# Reshaping a minibinder against an Algoriphagus lipocalin-like protein

The target is a lipocalin-like domain-containing protein from Algoriphagus.

Target sequence: MKTVLLTFLFFLCYTLTFGQKLLGNWEWIENTEERSFRVTLFQDQDKSSSKSLIKGIHCGEYYNRGRVDCASTTSMILKPGELPNSWTGSINSNFSGETSKIRVTYIPDKDQLSWEIINPSGQFYFPHDAILKRENSL

Starting binder: NEELEKQLEILKKQIQEVQAKINEKAPQLREAKRSGNKKKIKEVKAMLKELYRIKFALEDMYFEVQEMLQQQQ

Every structure and effect on binding described here is a prediction, presumably a reasonable guess, and none has been measured.

## Swaps to Phe15 and Glu60

Q: The starting binder is our template, the design to beat. Its Ile15 touches target Gln123, and its Asp60 forms a salt bridge with target Arg67. What happens with phenylalanine in place of Ile15 and glutamate in place of Asp60?

A: The modelled interaction gets much weaker, with no reliable placement of the binder. Both side chains grow, so either may be too large for its site.

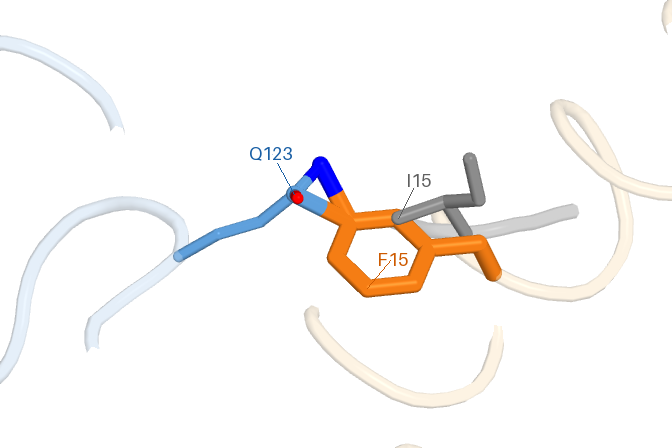
Phenylalanine (orange) in place of Ile15 (gray), with target Gln123 (blue). Throughout, dashed lines are the polar contacts of just the one model drawn; the text counts only contacts that most of the models share.

## Swaps to Asn52 and Leu56

Q: Binder Tyr52 rests against target Tyr62, and binder Phe56 against target Tyr63 and Arg67. How does a design fare with asparagine in place of Tyr52 and leucine in place of Phe56?

A: It is far inferior by the score, and no convincing complex emerges. The target's tyrosines may need at least one of these rings as a broad partner surface.

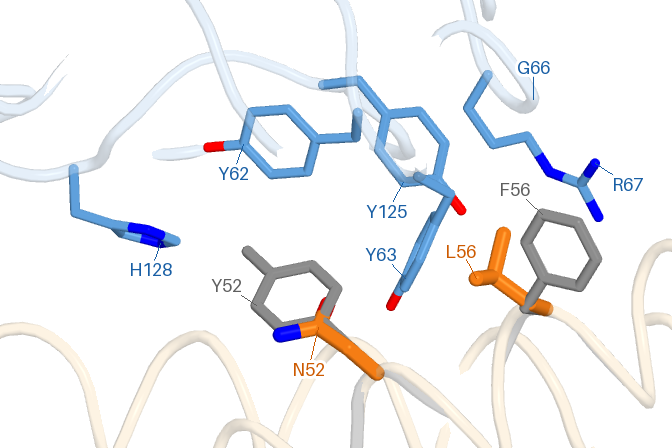
Asn52 and Leu56 overlaid on the template's pose, with target Tyr62, Tyr63 and Arg67.

## Swaps to Glu26, Phe30 and Glu60

Q: Binder Ala26 touches target His128, while binder Arg30 and Asp60 pair with target Asp129 and Arg67, respectively. What about glutamate in place of both Ala26 and Asp60, with phenylalanine in place of Arg30?

A: Predicted binding is much weaker, and the binder's position is uncertain. Removing a positive charge and adding a negative one near target Asp129 could turn attraction into repulsion.

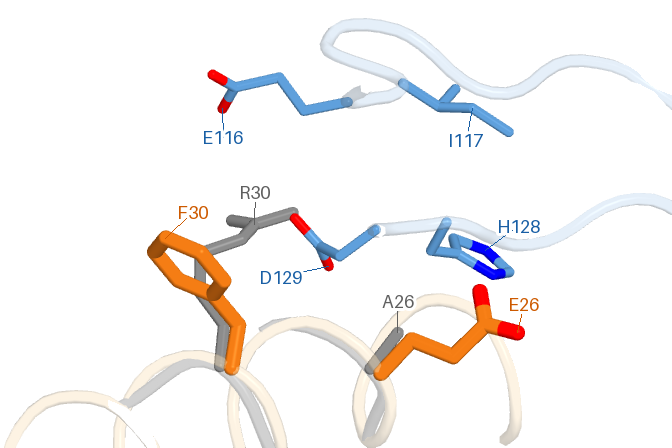
Glu26 and Phe30 overlaid on the template's pose, with target His128 and Asp129.

## Swaps to Tyr30, Ala33 and Leu56

Q: Suppose we put tyrosine in place of Arg30, alanine in place of Lys33 and leucine in place of Phe56. The first two form salt bridges with target Asp129 and Glu30; the third meets target Tyr63 and Arg67. What follows?

A: The combination is predicted to be strongly deleterious and yields no dependable complex. Losing the charge pairs is a plausible cause, though the missing phenylalanine may contribute.

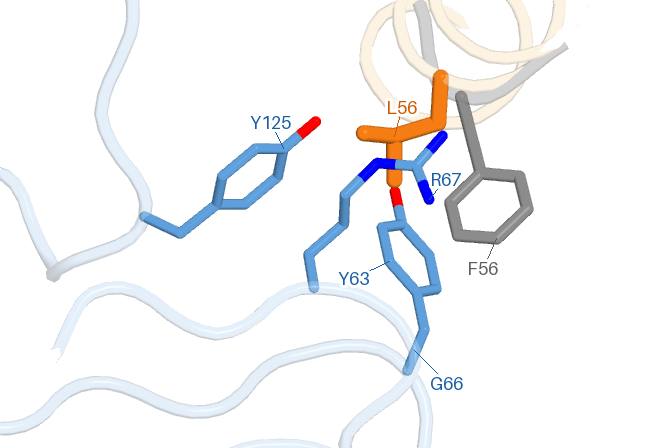
Leucine in place of Phe56, overlaid on the template's pose, with target Tyr63 and Arg67.

## Swaps to Leu23, Asn52 and Tyr59

Q: Binder Asn23 hydrogen-bonds to target His128, binder Tyr52 touches target Tyr62, and binder Glu59 engages target Arg67, Phe95 and Tyr125. What comes of leucine in place of Asn23, asparagine in place of Tyr52 and tyrosine in place of Glu59?

A: This design is predicted to bind far more weakly and cannot be placed with confidence. Leucine's side chain cannot hydrogen-bond and tyrosine lacks glutamate's charge, so lost polar contacts may be responsible.

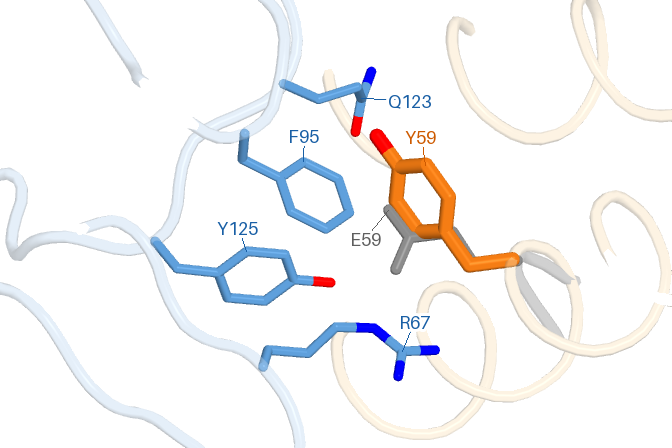
Tyrosine in place of Glu59, overlaid on the template's pose, with target Arg67, Phe95 and Tyr125.

## Swaps to Phe52 and Trp60

Q: What about phenylalanine in place of Tyr52, beside target Tyr62, and tryptophan in place of Asp60, the partner of target Arg67?

A: By the score it is far inferior, with no trustworthy bound arrangement. Trading a salt bridge for a bulky ring seems the harsher change, but the lost hydroxyl cannot be excluded.

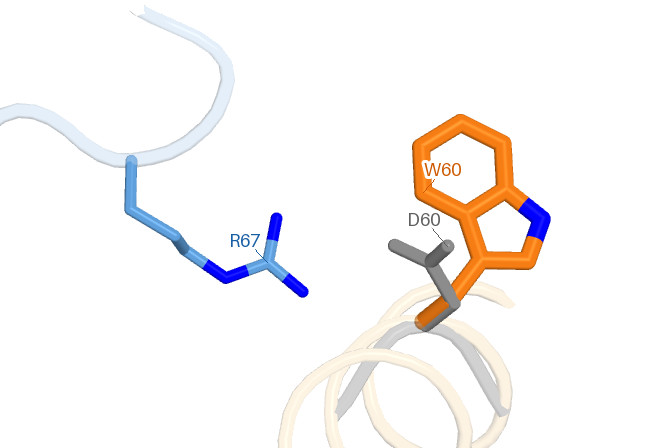
Tryptophan in place of Asp60, overlaid on the template's pose, with target Arg67.

## Swaps to Glu53 and Pro57

Q: In the binder's second helix, Arg53 only grazes target Tyr63, and Ala57 has no lasting target contact. What do you expect from glutamate in place of Arg53 and proline in place of Ala57?

A: The modelled interaction gets much stronger, and this design becomes the template. Neither new residue steadily touches the target. Elsewhere, binder Gln19 reaches target Gly122, binder Phe63 meets target Phe95, and binder Lys55 moves its hydrogen bond from target Gln123 to Tyr125. Proline may bend the helix into a better fit, or the charge reversal may suit target Arg67; the two effects cannot be separated.

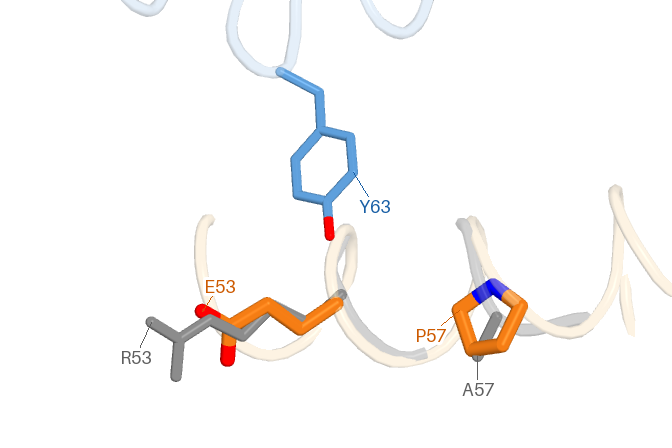
Glutamate in place of Arg53 and proline in place of Ala57, with target Tyr63.

## Swaps to Leu15, Asp23 and Arg33

Q: Now take leucine in place of Ile15, aspartate in place of Asn23 and arginine in place of Lys33. The originals contact target Gln123, Pro120 with His128, and Glu30, respectively. Which way does this go?

A: It is predicted to bind more weakly. Binder Asp23 and Arg33 keep the old contacts, but Leu15 only brushes target Gln123. Binder Gln19 leaves target Gly122, while binder Lys55 regains target Gln123. Looser packing along this loop may explain the decline.

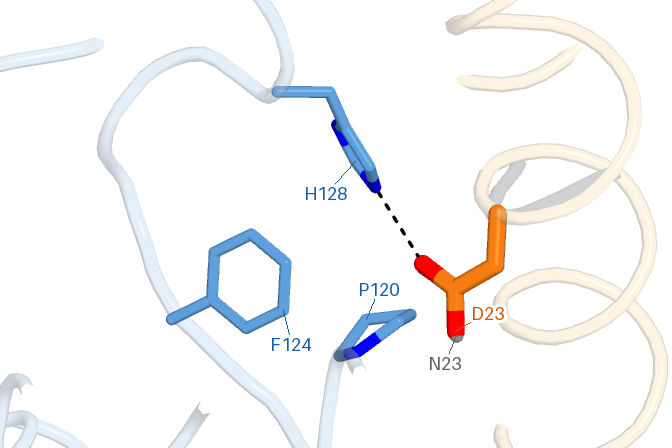
Aspartate in place of Asn23, with target Pro120, Phe124 and His128.

## Swaps to Asp16 and Ala64

Q: Neither Gln16 nor Glu64 of the binder holds a steady target contact. What happens with aspartate in place of Gln16 and alanine in place of Glu64?

A: The pair is predicted to be about neutral, so the template stays. Binder Asp16 just skims target Gln123. Binder Gln19 and Lys55 shift contacts as in the previous design, suggesting that those shifts alone cost little.

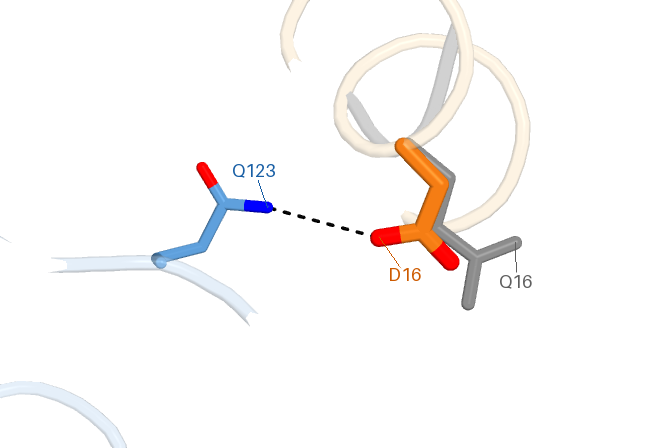
Aspartate in place of Gln16, with target Gln123.

## Swaps to Gln12 and Gln47

Q: Binder Lys12 and Met47 also lack persistent target contacts. What does glutamine in place of each do?

A: Predicted binding becomes much weaker. Neither glutamine engages the target, yet binder Arg30 loses its packing against target Asp129, and binder Lys55 its hydrogen bond to target Tyr125. The contacts do not explain how the effect travels.

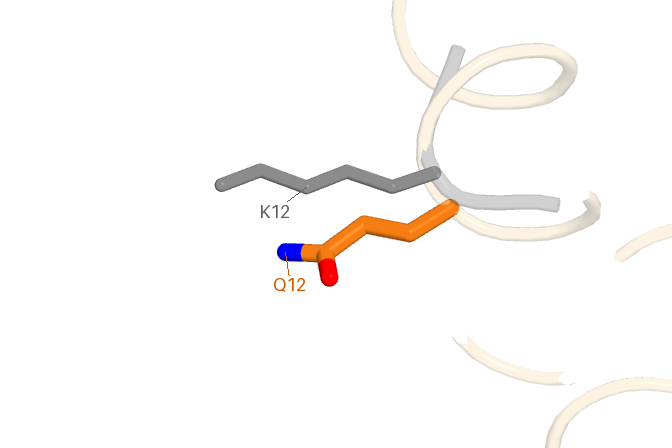
Glutamine in place of Lys12, with no target residue close enough to draw.

## Swaps to Tyr15 and Thr26

Q: How about tyrosine in place of Ile15, which lies against target Gln123, and threonine in place of Ala26, which lies against target His128?

A: The design is far inferior by the score and finds no reliable docking position. Added bulk at either site may hold the first helix away from the target.

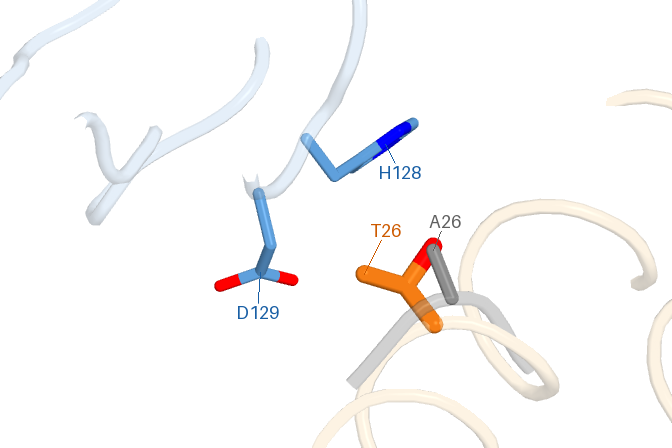
Threonine in place of Ala26, with target His128 and Asp129.

## Swaps to Leu15 and Phe23

Q: Binder Ile15 touches target Gln123, while binder Asn23 sits on target Pro120 and hydrogen-bonds to His128. What follows from leucine in place of Ile15 and phenylalanine in place of Asn23?

A: The modelled interaction weakens sharply, leaving the complex uncertain. A large nonpolar ring probably suits asparagine's small polar site poorly, though it is not tested alone.

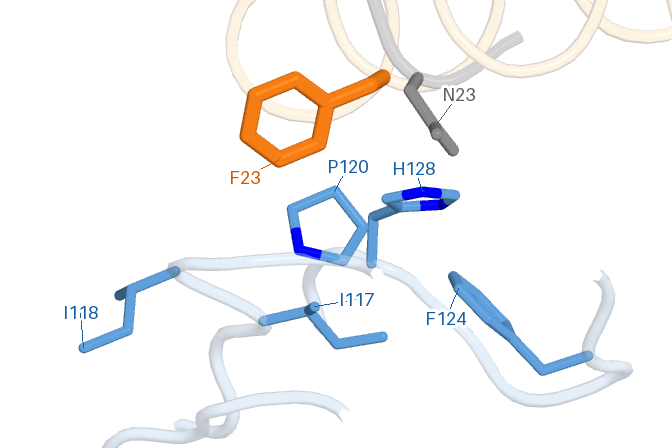
Phenylalanine in place of Asn23, with target Pro120, Phe124 and His128.

## Swaps to Pro22 and Glu26

Q: Target His128 is touched lightly by binder Ile22 and more fully by binder Ala26. What about proline in place of Ile22 and glutamate in place of Ala26?

A: These swaps are predicted to be highly deleterious, with no credible placement. Proline may distort the first helix, and glutamate may crowd the histidine.

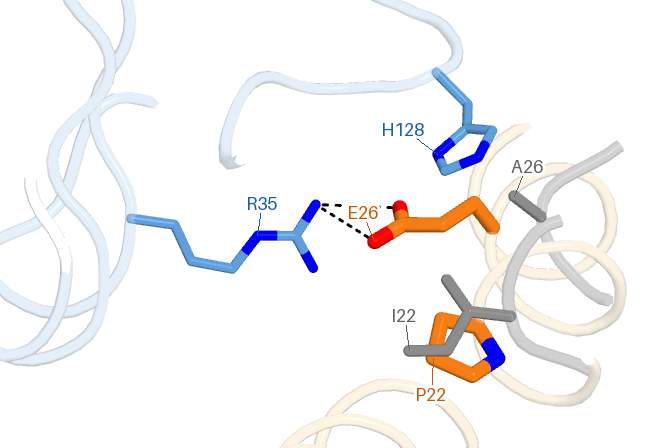
Proline in place of Ile22 and glutamate in place of Ala26, with target Arg35 and His128.

## Swaps to Phe52, Phe59 and Asn60

Q: Binder Tyr52 now touches target Tyr62 and Tyr125, and binder Glu59 and Asp60 both pair with target Arg67. What happens with phenylalanine in place of both Tyr52 and Glu59, plus asparagine in place of Asp60?

A: Much weaker binding is predicted, without a well-defined complex. The target arginine loses both acidic partners, a likely source of the damage.

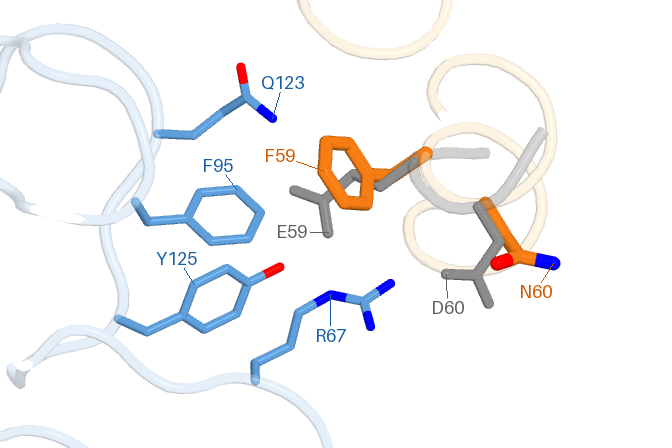
Phe59 and Asn60 overlaid on the template's pose, with target Arg67, Phe95 and Tyr125.

## Swaps to Leu15, Leu27 and Ala41

Q: Consider leucine in place of both Ile15 and Pro27, with alanine in place of Ile41. Of the old residues, only Ile15 has a steady partner, target Gln123. What is the result?

A: The design is predicted to bind much more tightly and becomes the template. Binder Leu15 makes a backbone hydrogen bond to target Gln123, while binder Leu27 and Ala41 make no lasting contact. Binder Arg30 adds hydrogen bonds to the backbone of target Ile117 and His128, and binder Arg34 gains a salt bridge with target Glu116. Binder Gln19 and Lys33 give up their hold on target Gly122 and Glu30.

Removing proline may let the first helix seat its arginines better. That remains an inference, since three swaps arrive together, although Leu15 has also appeared in two inferior designs.

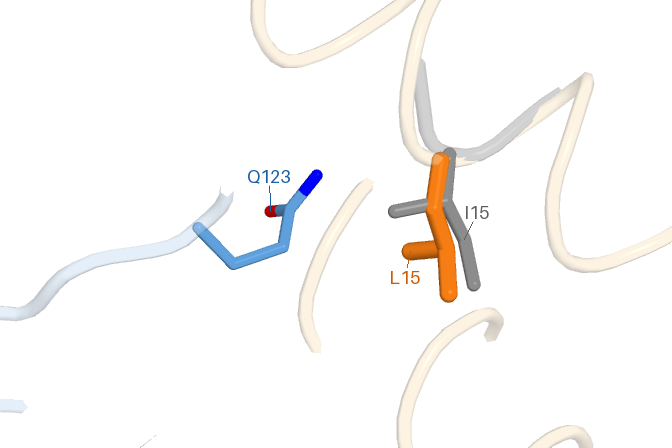
Leucine in place of Ile15, with target Gln123.

## Swaps to Gln23, Arg33 and Leu56

Q: Binder Asn23 bonds to target His128, binder Lys33 now grazes target Glu30, and binder Phe56 meets target Tyr63, Arg67 and Tyr125. What about glutamine in place of Asn23, arginine in place of Lys33 and leucine in place of Phe56?

A: The result is far inferior by the score. Binder Leu56 and Arg33 keep the same partners, and binder Gln19 regains target Gly122. However, binder Gln23 lacks the hydrogen bond to target His128, and binder Lys55 loses its bond to target Tyr125. Glutamine's extra carbon may misplace its amide.

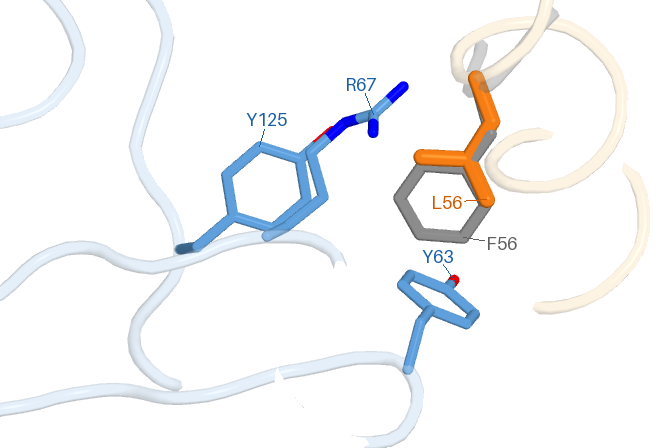
Leucine in place of Phe56, with target Tyr63, Arg67 and Tyr125.

## Swaps to Leu30 and Met55

Q: Binder Arg30 engages target Ile117, His128 and Asp129, and binder Lys55 hydrogen-bonds to target Gln123 and Tyr125. What comes of leucine in place of Arg30 and methionine in place of Lys55?

A: The modelled interaction gets far weaker, and no placement is convincing. These nonpolar side chains cannot supply the salt bridge or hydrogen bonds, which probably explains it.

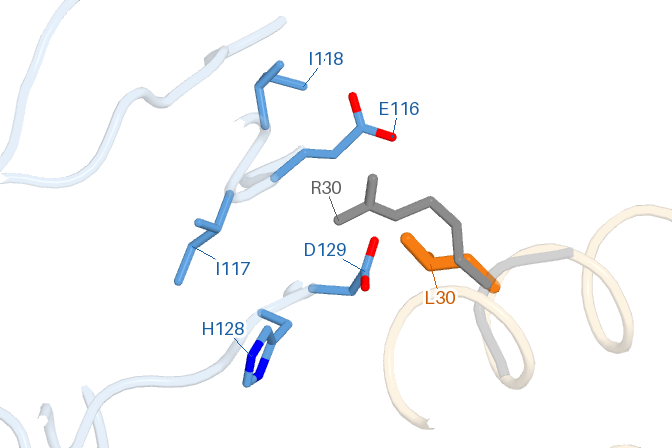
Leucine in place of Arg30, overlaid on the template's pose, with target Ile117, His128 and Asp129.

## Swaps to Pro56 and Pro59

Q: Together, binder Phe56 and Glu59 cover target Tyr63, Arg67, Phe95 and Tyr125. What does proline in place of each do?

A: It is predicted to be strongly deleterious. Binder Pro56 retains target Tyr63 and a backbone hydrogen bond to Arg67, while binder Pro59 retains only target Phe95. Both lose target Tyr125, and binder Lys55 no longer bonds to it. New backbone hydrogen bonds elsewhere apparently cannot offset these losses, the missing salt bridge and likely helix strain.

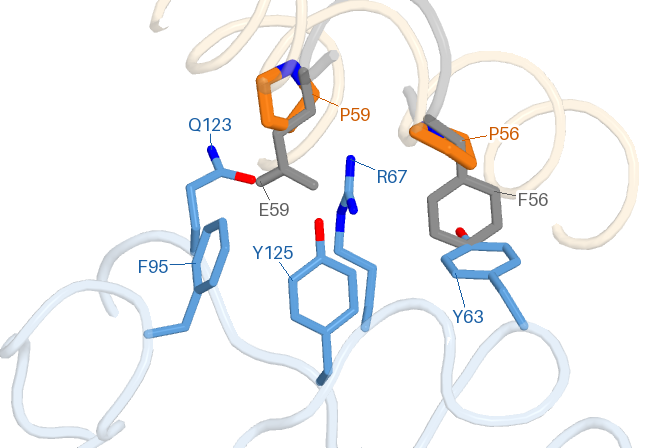
Proline in place of Phe56 and Glu59, with target Tyr63, Arg67, Phe95 and Tyr125.

## Swaps to Lys30, Phe55 and Tyr56

Q: Binder Arg30 holds target Asp129 and nearby backbone, while binder Lys55 and Phe56 share target Tyr125. How about lysine in place of Arg30, phenylalanine in place of Lys55 and tyrosine in place of Phe56?

A: Binding is predicted to be much weaker, with no dependable complex. Lysine keeps the charge but may not reproduce arginine's spread of hydrogen bonds, and either new aromatic residue could fit poorly.

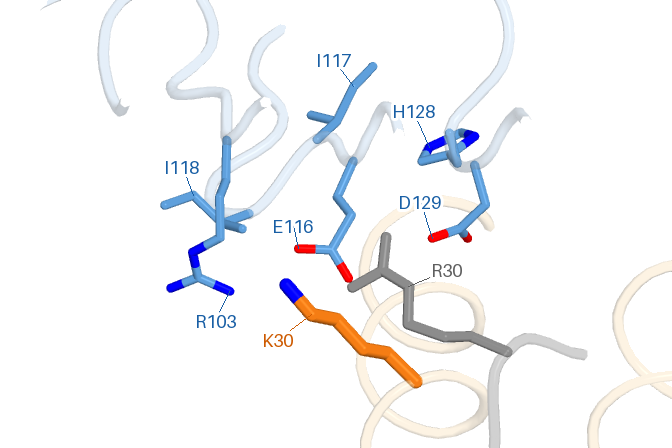
Lysine in place of Arg30, overlaid on the template's pose, with target Ile117, His128 and Asp129.

## What this target wants from a binder

The best design, far superior to the start by the score, carries Leu15, Leu27, Ala41, Glu53 and Pro57, and its interface is predicted with confidence.

Final binder: NEELEKQLEILKKQLQEVQAKINEKALQLREAKRSGNKKKAKEVKAMLKELYEIKFPLEDMYFEVQEMLQQQQ

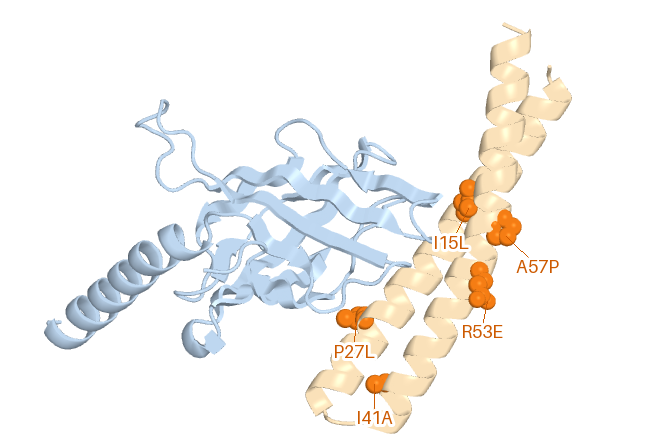
The final complex, with the target pale blue, the binder pale orange and side chains that differ from the start as orange spheres.

On the binder's first helix, the predictions favor an aliphatic residue at 15 and glutamine at 19 beside target Gln123, then a short amide at 23 and a small residue at 26 against target His128. Arginines at 30 and 34 complement target Asp129 and Glu116, with binder Arg30 also bonding to the target backbone.

On the second helix, they favor aromatic Tyr52, Phe56 and Phe63 against target Tyr62, Tyr63 and Phe95, and acids at 59 and 60 around target Arg67. Binder Lys55 supplies a hydrogen bond to target Tyr125 that disappears in several much inferior designs.

The predictions disfavor combinations that remove these charges, add bulk at 15, 23 or 26, or put proline at contact positions. Both gains involve swaps away from the main contacts, including a proline added or removed, which suggests that helix shape matters. Because every design changes several residues, each single-position preference remains an inference.